The target is a carrier domain-containing protein from Myroides, possibly a single domain of it: MQLVRQLEKDFQLSVASDLIFNAQTAEELVVETQFFLEKVAVNTPAKFSSLLYRIDVAEADINNLQAGNLAEYLEQVTFLVLKREFQKVYIRNTL

The starting binder is an antibody Fv: VH: QVQLQESGPGLVKPSQTLSLTCTVSAYSNINGYFWNWIRQHPGKGLEWIGYILADVLTNYNPSLKSRVTISRDTSKNQFSLKLSSVTAADTAVYYCARLEIPSPLRSWGQGTTLTVSS VL: DIQMTQSPSSLSASVGDRVTITCRASQNIDDYLAWYQQKPGKVPKPLIYSASSLASGVPSRFSGSGSGTDFTLTISSLQPEDVATYFCHQSDVYPMTFGAGTKLELK

Predicted complex (target, then binder):
Amino acid sequence: MQLVRQLEKDFQLSVASDLIFNAQTAEELVVETQFFLEKVAVNTPAKFSSLLYRIDVAEADINNLQAGNLAEYLEQVTFLVLKREFQKVYIRNTL
Amino acid sequence: QVQLQESGPGLVKPSQTLSLTCTVSAYSNINGYFWNWIRQHPGKGLEWIGYILADVLTNYNPSLKSRVTISRDTSKNQFSLKLSSVTAADTAVYYCARLEIPSPLRSWGQGTTLTVSS
Amino acid sequence: DIQMTQSPSSLSASVGDRVTITCRASQNIDDYLAWYQQKPGKVPKPLIYSASSLASGVPSRFSGSGSGTDFTLTISSLQPEDVATYFCHQSDVYPMTFGAGTKLELK
């Protein structure tokens, strides 16, 4: 719940104010996050870059990605996004 | 600081294919950025040609899509533009540029002039 | 494609004048609007991003305003070095598009 809300907040601020996540499982969340990241990267590169900055994905981690196609690239970006968003929620709950 | 430098032939004949290269320096890994080609016609405004993200996503201006290919050589830290079937209307200064955060298109090369002439 | 209509296409002003340049998008682009300055023989230089945020190293006499479809670049007190062509640029919707430019000259 808190992870989904953190994702919604960051995506709404950078991409679209009415963007909503409907995922109810971890697997659904991975699929849905990747779906939104693909739409943003393909359609609005400036928003994609702004989103990664807002989420605070480390530039070095993005730059070290190796992928043979877009799907592989976005799977890895999705992992980095979810990892960072989880870290934000974890840090908030411990301090 | 990233530095970009365009290189190309300067003069191309009608119907030929233009080939330009952008060399990226001061930053050895370019997978996280959208790398763009933009052109400026004489005495006129700017036209976005297309971008490449890593080696996995390209998009092109619909007005040029049938004639343009953008590709990347990761071993040389370079990306390239090919524009086929050129005409005099393709005469312009060609820039490479990086889409940056938060300021889009902050890092530009110096530009290279292409003239299409018989 | 989103058309970016700049006005005026050119203007002359005196040192110290307040200068206003406008840019209108053919549809809503929120605040994904940037302003660039280009001097003759030089590459475009960013001035304003996100409609109103001043780019690094840009003098405070430059400001941007607007959201949605109507945007304004203002130079509060024109200086001789501000003679240039100014372009607006939208990055909200593919393909990215530019205004035709406003040429600013000294009287």
């Amino acid at each position: 719940m808190q992870l989904v809300r953190q994702l919604e907040k960051d995506f709404q601020l950078s991409v679209a104010s009415d963007l909503i996540f409907n995922a109810q499982t971890a697997e659904e969340l991975v699929v849905e996050t990747q779906f939104f990241l693909e739409k943003v990267a393909v359609n609005t590169p400036a928003k994609f870059s702004s989103l990664l900055y807002r989420i605070d994905v480390a530039e070095a981690d993005i730059n070290n990605l190796q992928a043979g196609n877009l799907a592989e690239y976005l799977e890895q970006v999705t992992f980095l996004v979810l990892k960072r968003e989880f870290q934000k929620v974890y840090i908030r709950n411990t301090l | 600081q990233v530095q970009l430098q365009e290189s190309g032939p300067g003069l191309v004949k009608p119907s030929q294919t233009l080939s330009l290269t952008c060399t990226v320096s001061a930053y050895s890994n370019i997978n996280g950025y959208f790398w763009n080609w933009i052109r400026q016609h004489p005495g006129k405004g700017l036209e976005w040609i297309g971008y490449i993200l890593a080696d996995v996503l390209t998009n092109y201006n619909p007005s040029l899509k049938s004639r343009v290919t953008i590709s990347r050589d990761t071993s040389k830290n370079q990306f390239s533009l090919k524009l086929s079937s050129v005409t005099a209307a393709d005469t312009a200064v060609y820039y490479c540029a990086r889409l940056e955060i938060p300021s889009p298109l902050r890092s530009w090369g110096q530009g290279t002039t292409l003239t299409v002439s018989s | 494609d989103i058309q970016m209509t700049q006005s005026p296409s050119s203007l002359s002003a005196s040192v110290g004048d307040r200068v206003t340049i406008t840019c209108r998008a053919s549809q809503n682009i929120d605040d994904y609007l940037a302003w660039y300055q280009q001097k003759p023989g030089k590459v475009p230089k960013p001035l304003i991003y996100s409609a109103s945020s001043l780019a690094s190293g840009v003098p405070s006499r430059f400001s941007g305003s607007g959201s949605g479809t109507d945007f304004t670049l203002t130079i509060s007190s024109l200086q001789p070095e501000d003679v240039a062509t100014y372009f607006c640029h939208q990055s909200d919707v593919y393909p990215m598009t530019f205004g035709a430019g406003t040429k600013l000259e000294l009287k």

Numbering runs sequentially along each chain, with no antibody scheme, and binder residues are marked VH or VL. The site is mostly helical. One side comprises target Ala41 to Tyr53, with Ser14 nearby; the other runs from Glu59 and Asn63 through a loop to Leu70 and Tyr73. All structures and effects on binding here are computational predictions, not measurements.

## Trial 1: VH L57K

VH Leu57, in CDR-H2, rests against target Ala41, Val42 and Leu70. With L57K installed, the Fv is predicted to be an inferior binder. The complex cannot be modelled reliably, but a charged side chain likely suits this hydrophobic patch poorly.

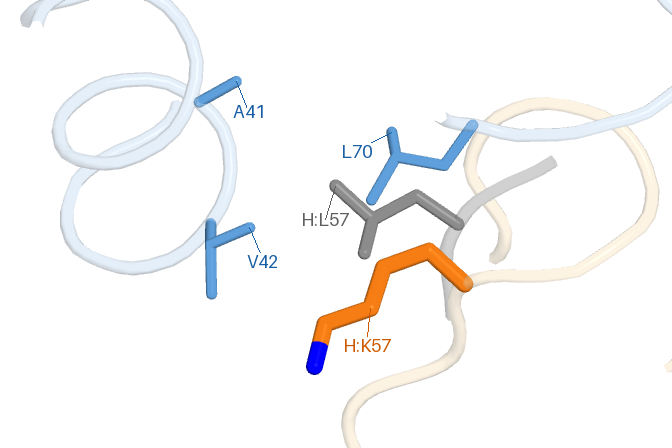
VH L57K near target Ala41, Val42 and Leu70, with the old side chain gray, the new one orange and target residues blue. Dashes in these pictures mark polar contacts in a single prediction; the discussion ignores those that don't recur across predictions.

## Trial 2: VH I101Y

Here I101Y is examined in CDR-H3, where the isoleucine touches target Ser49 and Tyr53. Predicted binding is enhanced. The tyrosine keeps both partners and adds Ser50, probably because its ring covers more of the helix face. This becomes the best design so far.

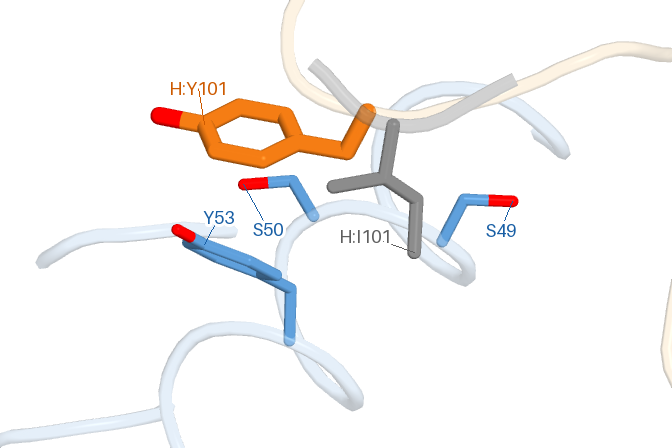
VH I101Y with target Ser49, Ser50 and Tyr53.

## Trial 3: VH Y27L/L57R/L99G

VH Tyr27 has no regular target partner, Leu57 sits on its hydrophobic patch, and Leu99 meets target Pro45 and Ala46. For this variant, predicted binding deteriorates sharply, and its placement is uncertain. Another charge at 57 and a missing side chain at 99 are both plausible causes.

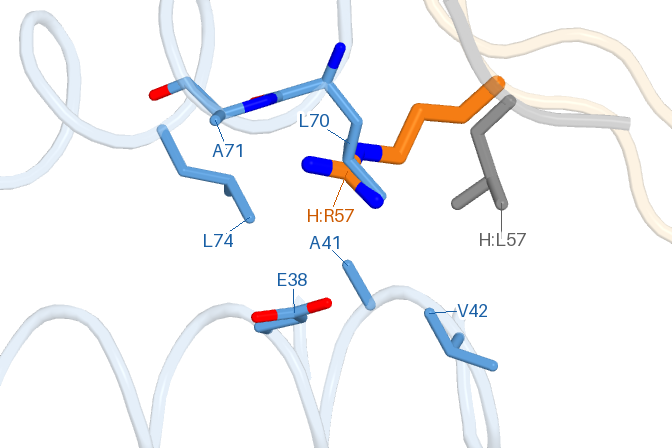
VH L57R, laid onto the earlier design's pose, near target Ala41, Val42 and Leu70.

## Trial 4: VH S103P

VH Ser103, in CDR-H3, makes no lasting contact. With S103P installed, the Fv should prove an equivalent binder. The proline reaches target Ala46 and Ser49, and its neighbours find new partners, but VH Leu99 loses Ala46 and VH Tyr101 loses Ser50. Gains and losses may cancel, and the serine stays.

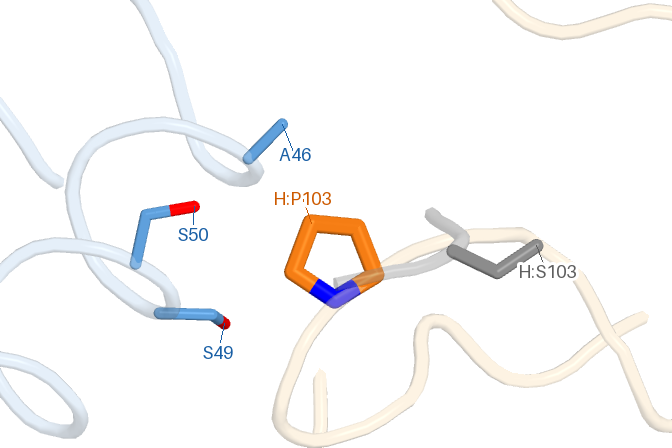
VH S103P with target Ala46, Ser49 and Ser50.

## Trial 5: VH N29T

Here N29T replaces a CDR-H1 asparagine that hydrogen-bonds to the backbone of target Asn63. Predicted binding is essentially unaffected. The threonine simply leans on Asn63 while VH Asn31 picks up a bond to that backbone, perhaps compensating. The replacement is not kept.

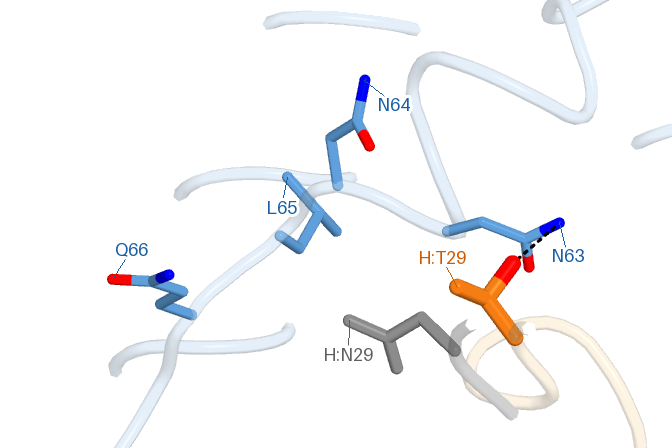
VH N29T beside target Asn63 to Gln66.

## Trial 6: VH N29S/N31Y/R98H

VH Asn29 bonds to the backbone of target Asn63, while VH Asn31 bonds to the Leu65 backbone and, through its own main chain, to Tyr73. VH Arg98 has no consistent contact. For this variant, modelled binding deteriorates greatly, with no dependable binding mode. Tyrosine may be too bulky for the role of Asn31, though Arg98 could also support CDR-H3 from within.

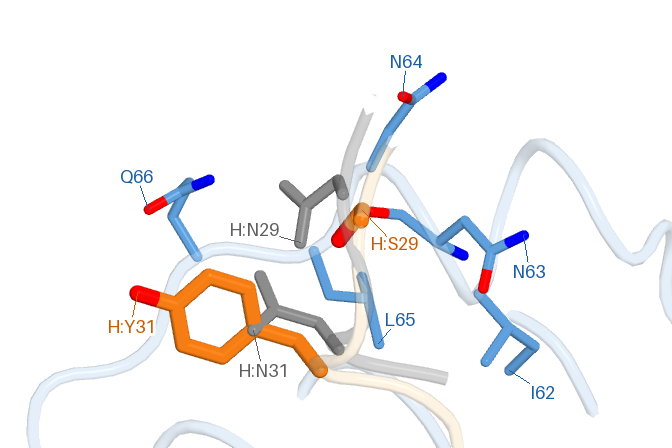
VH N31Y and N29S beside target Ile62 to Gln66.

## Trial 7: VH L99W

VH Leu99, at the base of CDR-H3, lies against target Pro45 and Ala46. With L99W installed, the Fv is expected to be a far inferior binder. No reliable complex emerges; presumably the indole is too large for the space.

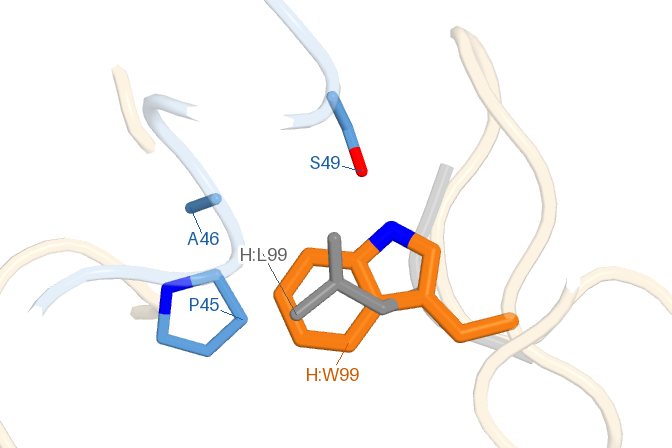
VH L99W near target Pro45, Ala46 and Ser49.

## Trial 8: VH F34Y

Here F34Y is examined in CDR-H1, where the ring contacts target Ala41, Pro45 and Phe48. Computed binding is enhanced. The tyrosine preserves that packing and hydrogen-bonds to the Ala41 backbone, while VH Tyr51 gives up its own bond there. Combining both roles in one residue is the likely advantage, and Tyr34 is carried forward.

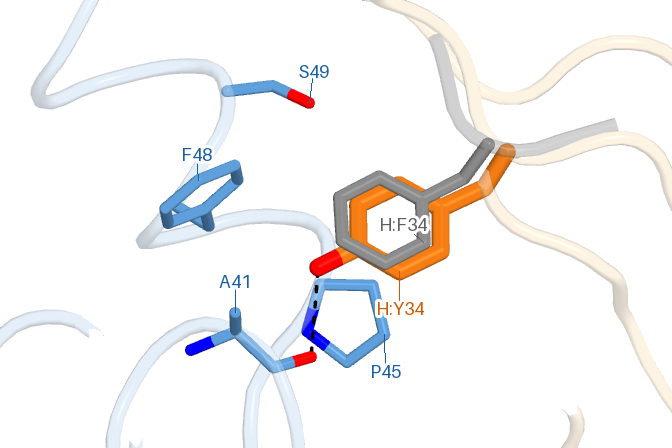
VH F34Y with target Ala41, Pro45 and Phe48.

## Trial 9: VH V56L/L57W

VH Val56 touches target Asn69, Leu70 and Tyr73, and VH Leu57 touches Val42 and Leu70. For this variant, binding probably deteriorates. Trp57 keeps its partners, but Leu56 loses Leu70, and VH Asn31 and Gly32 lose hydrogen bonds to Asn63 or Tyr73. Extra bulk in CDR-H2 may lever CDR-H1 away.

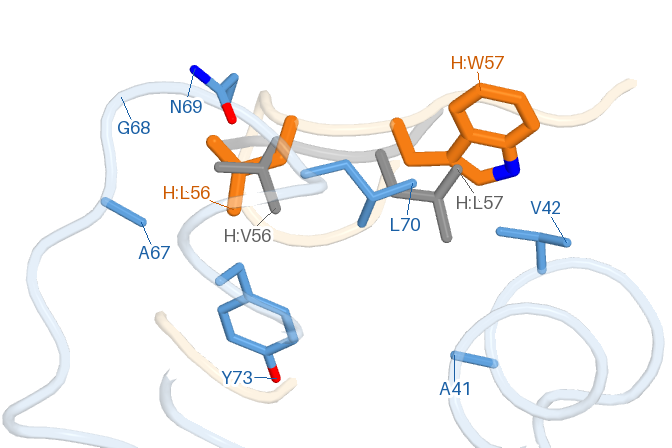
VH V56L/L57W with target Val42, Asn69, Leu70 and Tyr73.

## Trial 10: VH A54S and VL Y94F

VH Ala54 sits against target Tyr73, and VL Tyr94 grazes Asn43. With both replacements installed, the Fv is predicted to be an equivalent binder. Ser54 makes looser contact and Phe94 firmer contact, so small effects may offset each other. Neither is retained.

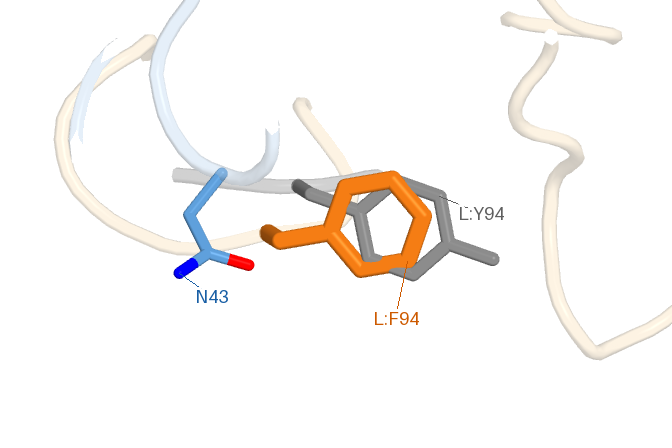
VL Y94F beside target Asn43.

## Trial 11: VH S103P and VL Y32W

Here S103P, at a position without steady contact, accompanies Y32W in CDR-L1, where the tyrosine bonds to the backbone of target Ser14 and touches Ala46 and Lys47. Predicted binding is enhanced. Trp32 trades the bond for packing across Ser14, Ala46, Lys47 and Ser50, while Pro103 meets Ala46, Ser49 and Ser50. Since S103P alone was neutral earlier, the broader ring is the likelier contributor, though the two may cooperate. Both are kept.

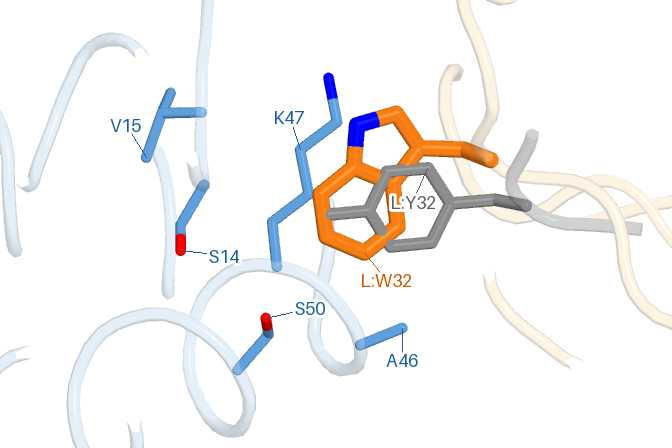
VL Y32W with target Ser14, Ala46, Lys47 and Ser50.

## Trial 12: VL Y94Q

VL Tyr94, in CDR-L3, now lies against target Asn43. For the Y94Q variant, binding probably deteriorates. The glutamine shifts to Pro45, and hydrogen bonds from VH Tyr51 to Ala41 and from the VL Asp92 backbone to Lys47 disappear. A ring may help seat this edge of the interface.

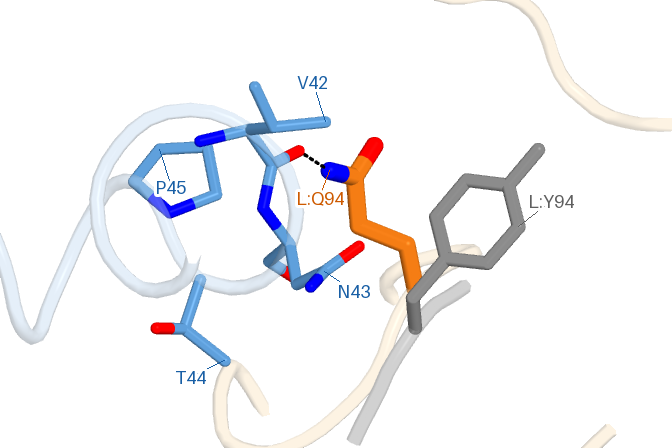
VL Y94Q beside target Val42 to Pro45.

## Trial 13: VH Y34W

VH Tyr34 bonds to the backbone of target Ala41 and nestles against Ala41, Pro45 and Phe48. With Y34W installed, the Fv is predicted to be a much poorer binder. The packing partners remain, but the bond goes. Phenylalanine also lacked that bond, so a loss this large suggests that the indole fits badly too.

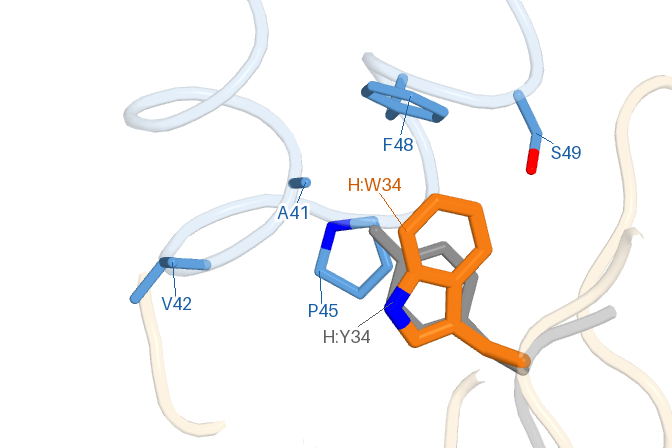
VH Y34W with target Ala41, Pro45 and Phe48.

## Trial 14: VH I30T/Y33H and VL Y94Q

Here the replacements affect VH Ile30, which brushes target Asn63; VH Tyr33, which bonds to Glu59 and touches Asn63; and VL Tyr94, against Asn43. Computed binding is about unchanged. Thr30 stays marginal, His33 keeps the Glu59 bond, and Gln94 touches both Asn43 and Pro45. The contacts do not clearly explain why Y94Q is tolerated in this company. None is adopted.

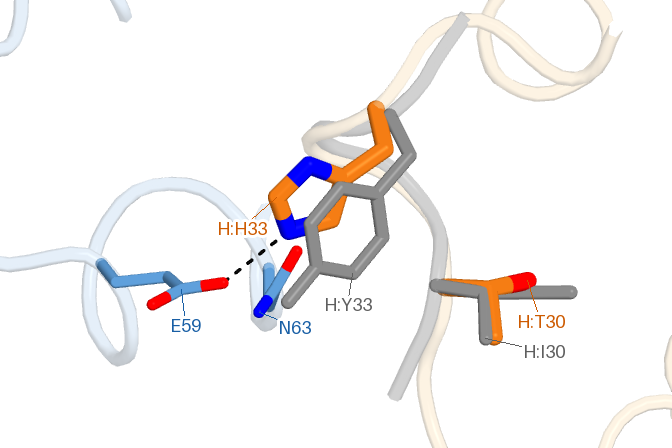
VH Y33H and I30T with target Glu59 and Asn63.

## Trial 15: VH N29T/I30T/Y51F

VH Asn29 now bonds to target Asn64, and VH Ile30 skims Asn63. VH Tyr51, in CDR-H2, touches Pro45 and bonds to the backbones of Ala41 and Val42. For this variant, binding probably improves. Thr29 has no stable contact, Thr30 remains peripheral, and Phe51 keeps only Pro45. With VH Tyr34 already bonding to Ala41, the Tyr51 hydroxyl may be redundant, but the contacts do not explain the gain and no single replacement can be credited. All three are carried forward.

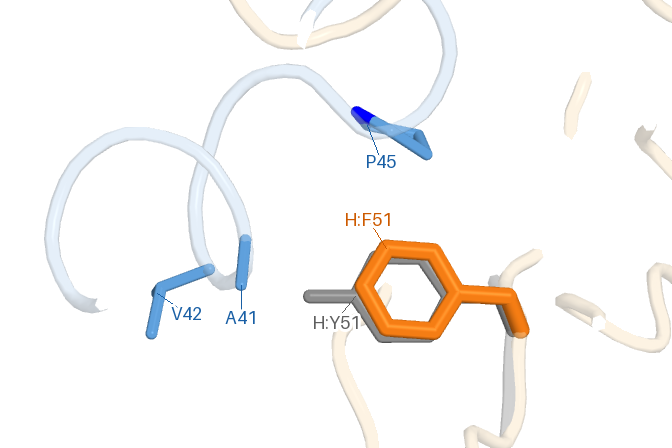
VH Y51F with target Ala41, Val42 and Pro45.

## Trial 16: VH Y34A

VH Tyr34 still holds the backbone of target Ala41 and packs with Pro45 and Phe48. With Y34A installed, the Fv is expected to be a far weaker binder. The alanine scarcely reaches Pro45. VH Leu53 gains contact with Phe48, but apparently cannot make up for the missing ring and hydroxyl.

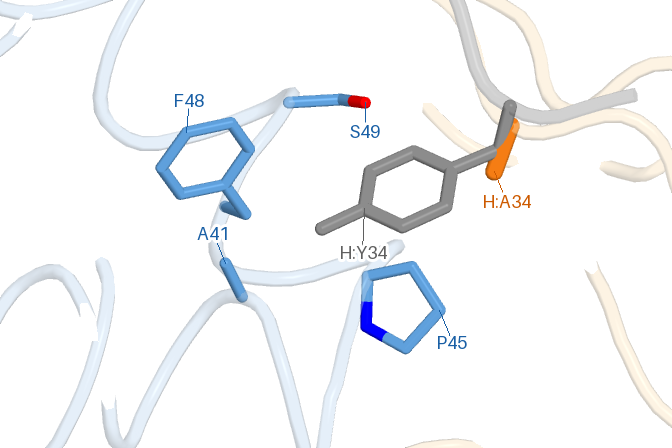
VH Y34A with target Ala41, Pro45 and Phe48.

## Trial 17: VH L99P and VL S91T

Here the replacements affect VH Leu99, against target Pro45 and Ala46, and VL Ser91, which lightly touches Thr44, Ala46 and Lys47. Predicted binding is greatly diminished. Pro99 loses steady contact, Thr91 only grazes Ala46, and VH Tyr34 and Leu57 no longer pack with Ala41. The proline is the likelier cause, since it removes packing and may distort CDR-H3, but it is not tested alone.

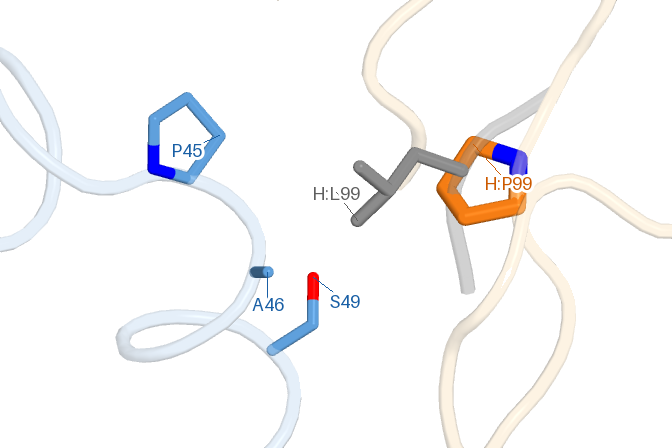
VH L99P near target Pro45, Ala46 and Ser49.

## What this target wants

The best design overall comes from trial 15 and carries VH N29T/I30T/F34Y/Y51F/I101Y/S103P and VL Y32W. Its interface is confidently modelled, and its predicted binding is far better than at the start.

Its sequence is: VH: QVQLQESGPGLVKPSQTLSLTCTVSAYSTTNGYYWNWIRQHPGKGLEWIGFILADVLTNYNPSLKSRVTISRDTSKNQFSLKLSSVTAADTAVYYCARLEYPPPLRSWGQGTTLTVSS VL: DIQMTQSPSSLSASVGDRVTITCRASQNIDDWLAWYQQKPGKVPKPLIYSASSLASGVPSRFSGSGSGTDFTLTISSLQPEDVATYFCHQSDVYPMTFGAGTKLELK

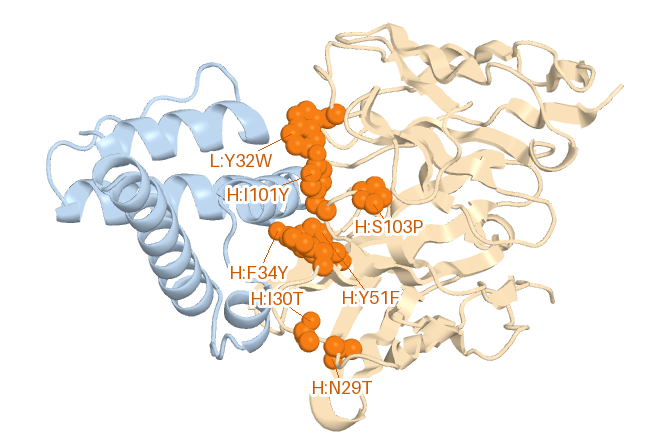
The final complex, with the target pale blue, the binder pale orange and side chains that differ from the start as orange spheres.

The predictions favor closely sized side chains around target Ala41 to Phe48. VH 34 does best as tyrosine, which both packs and bonds to the backbone; tryptophan and alanine fare badly. Leucine is preferred at VH 57 and 99, with valine at VH 56. Broad aromatics suit the surface around Ser50: tyrosine at VH 101 and probably tryptophan at VL 32. A ring at VL 94, beside Asn43, is the safer choice.

Polar anchors persist around this core, though their individual worth is untested: VH Asn31 and Gly32 at target Asn63, Leu65 and Tyr73, VH Tyr33 at Glu59, and the salt bridge from VL Asp92 to Lys47. VH 29 and 30 appear tolerant. The predictions argue against positive charge at VH 57, extra bulk at VH 56 and 57 together, and drastic changes of size or shape at VH 34 and 99.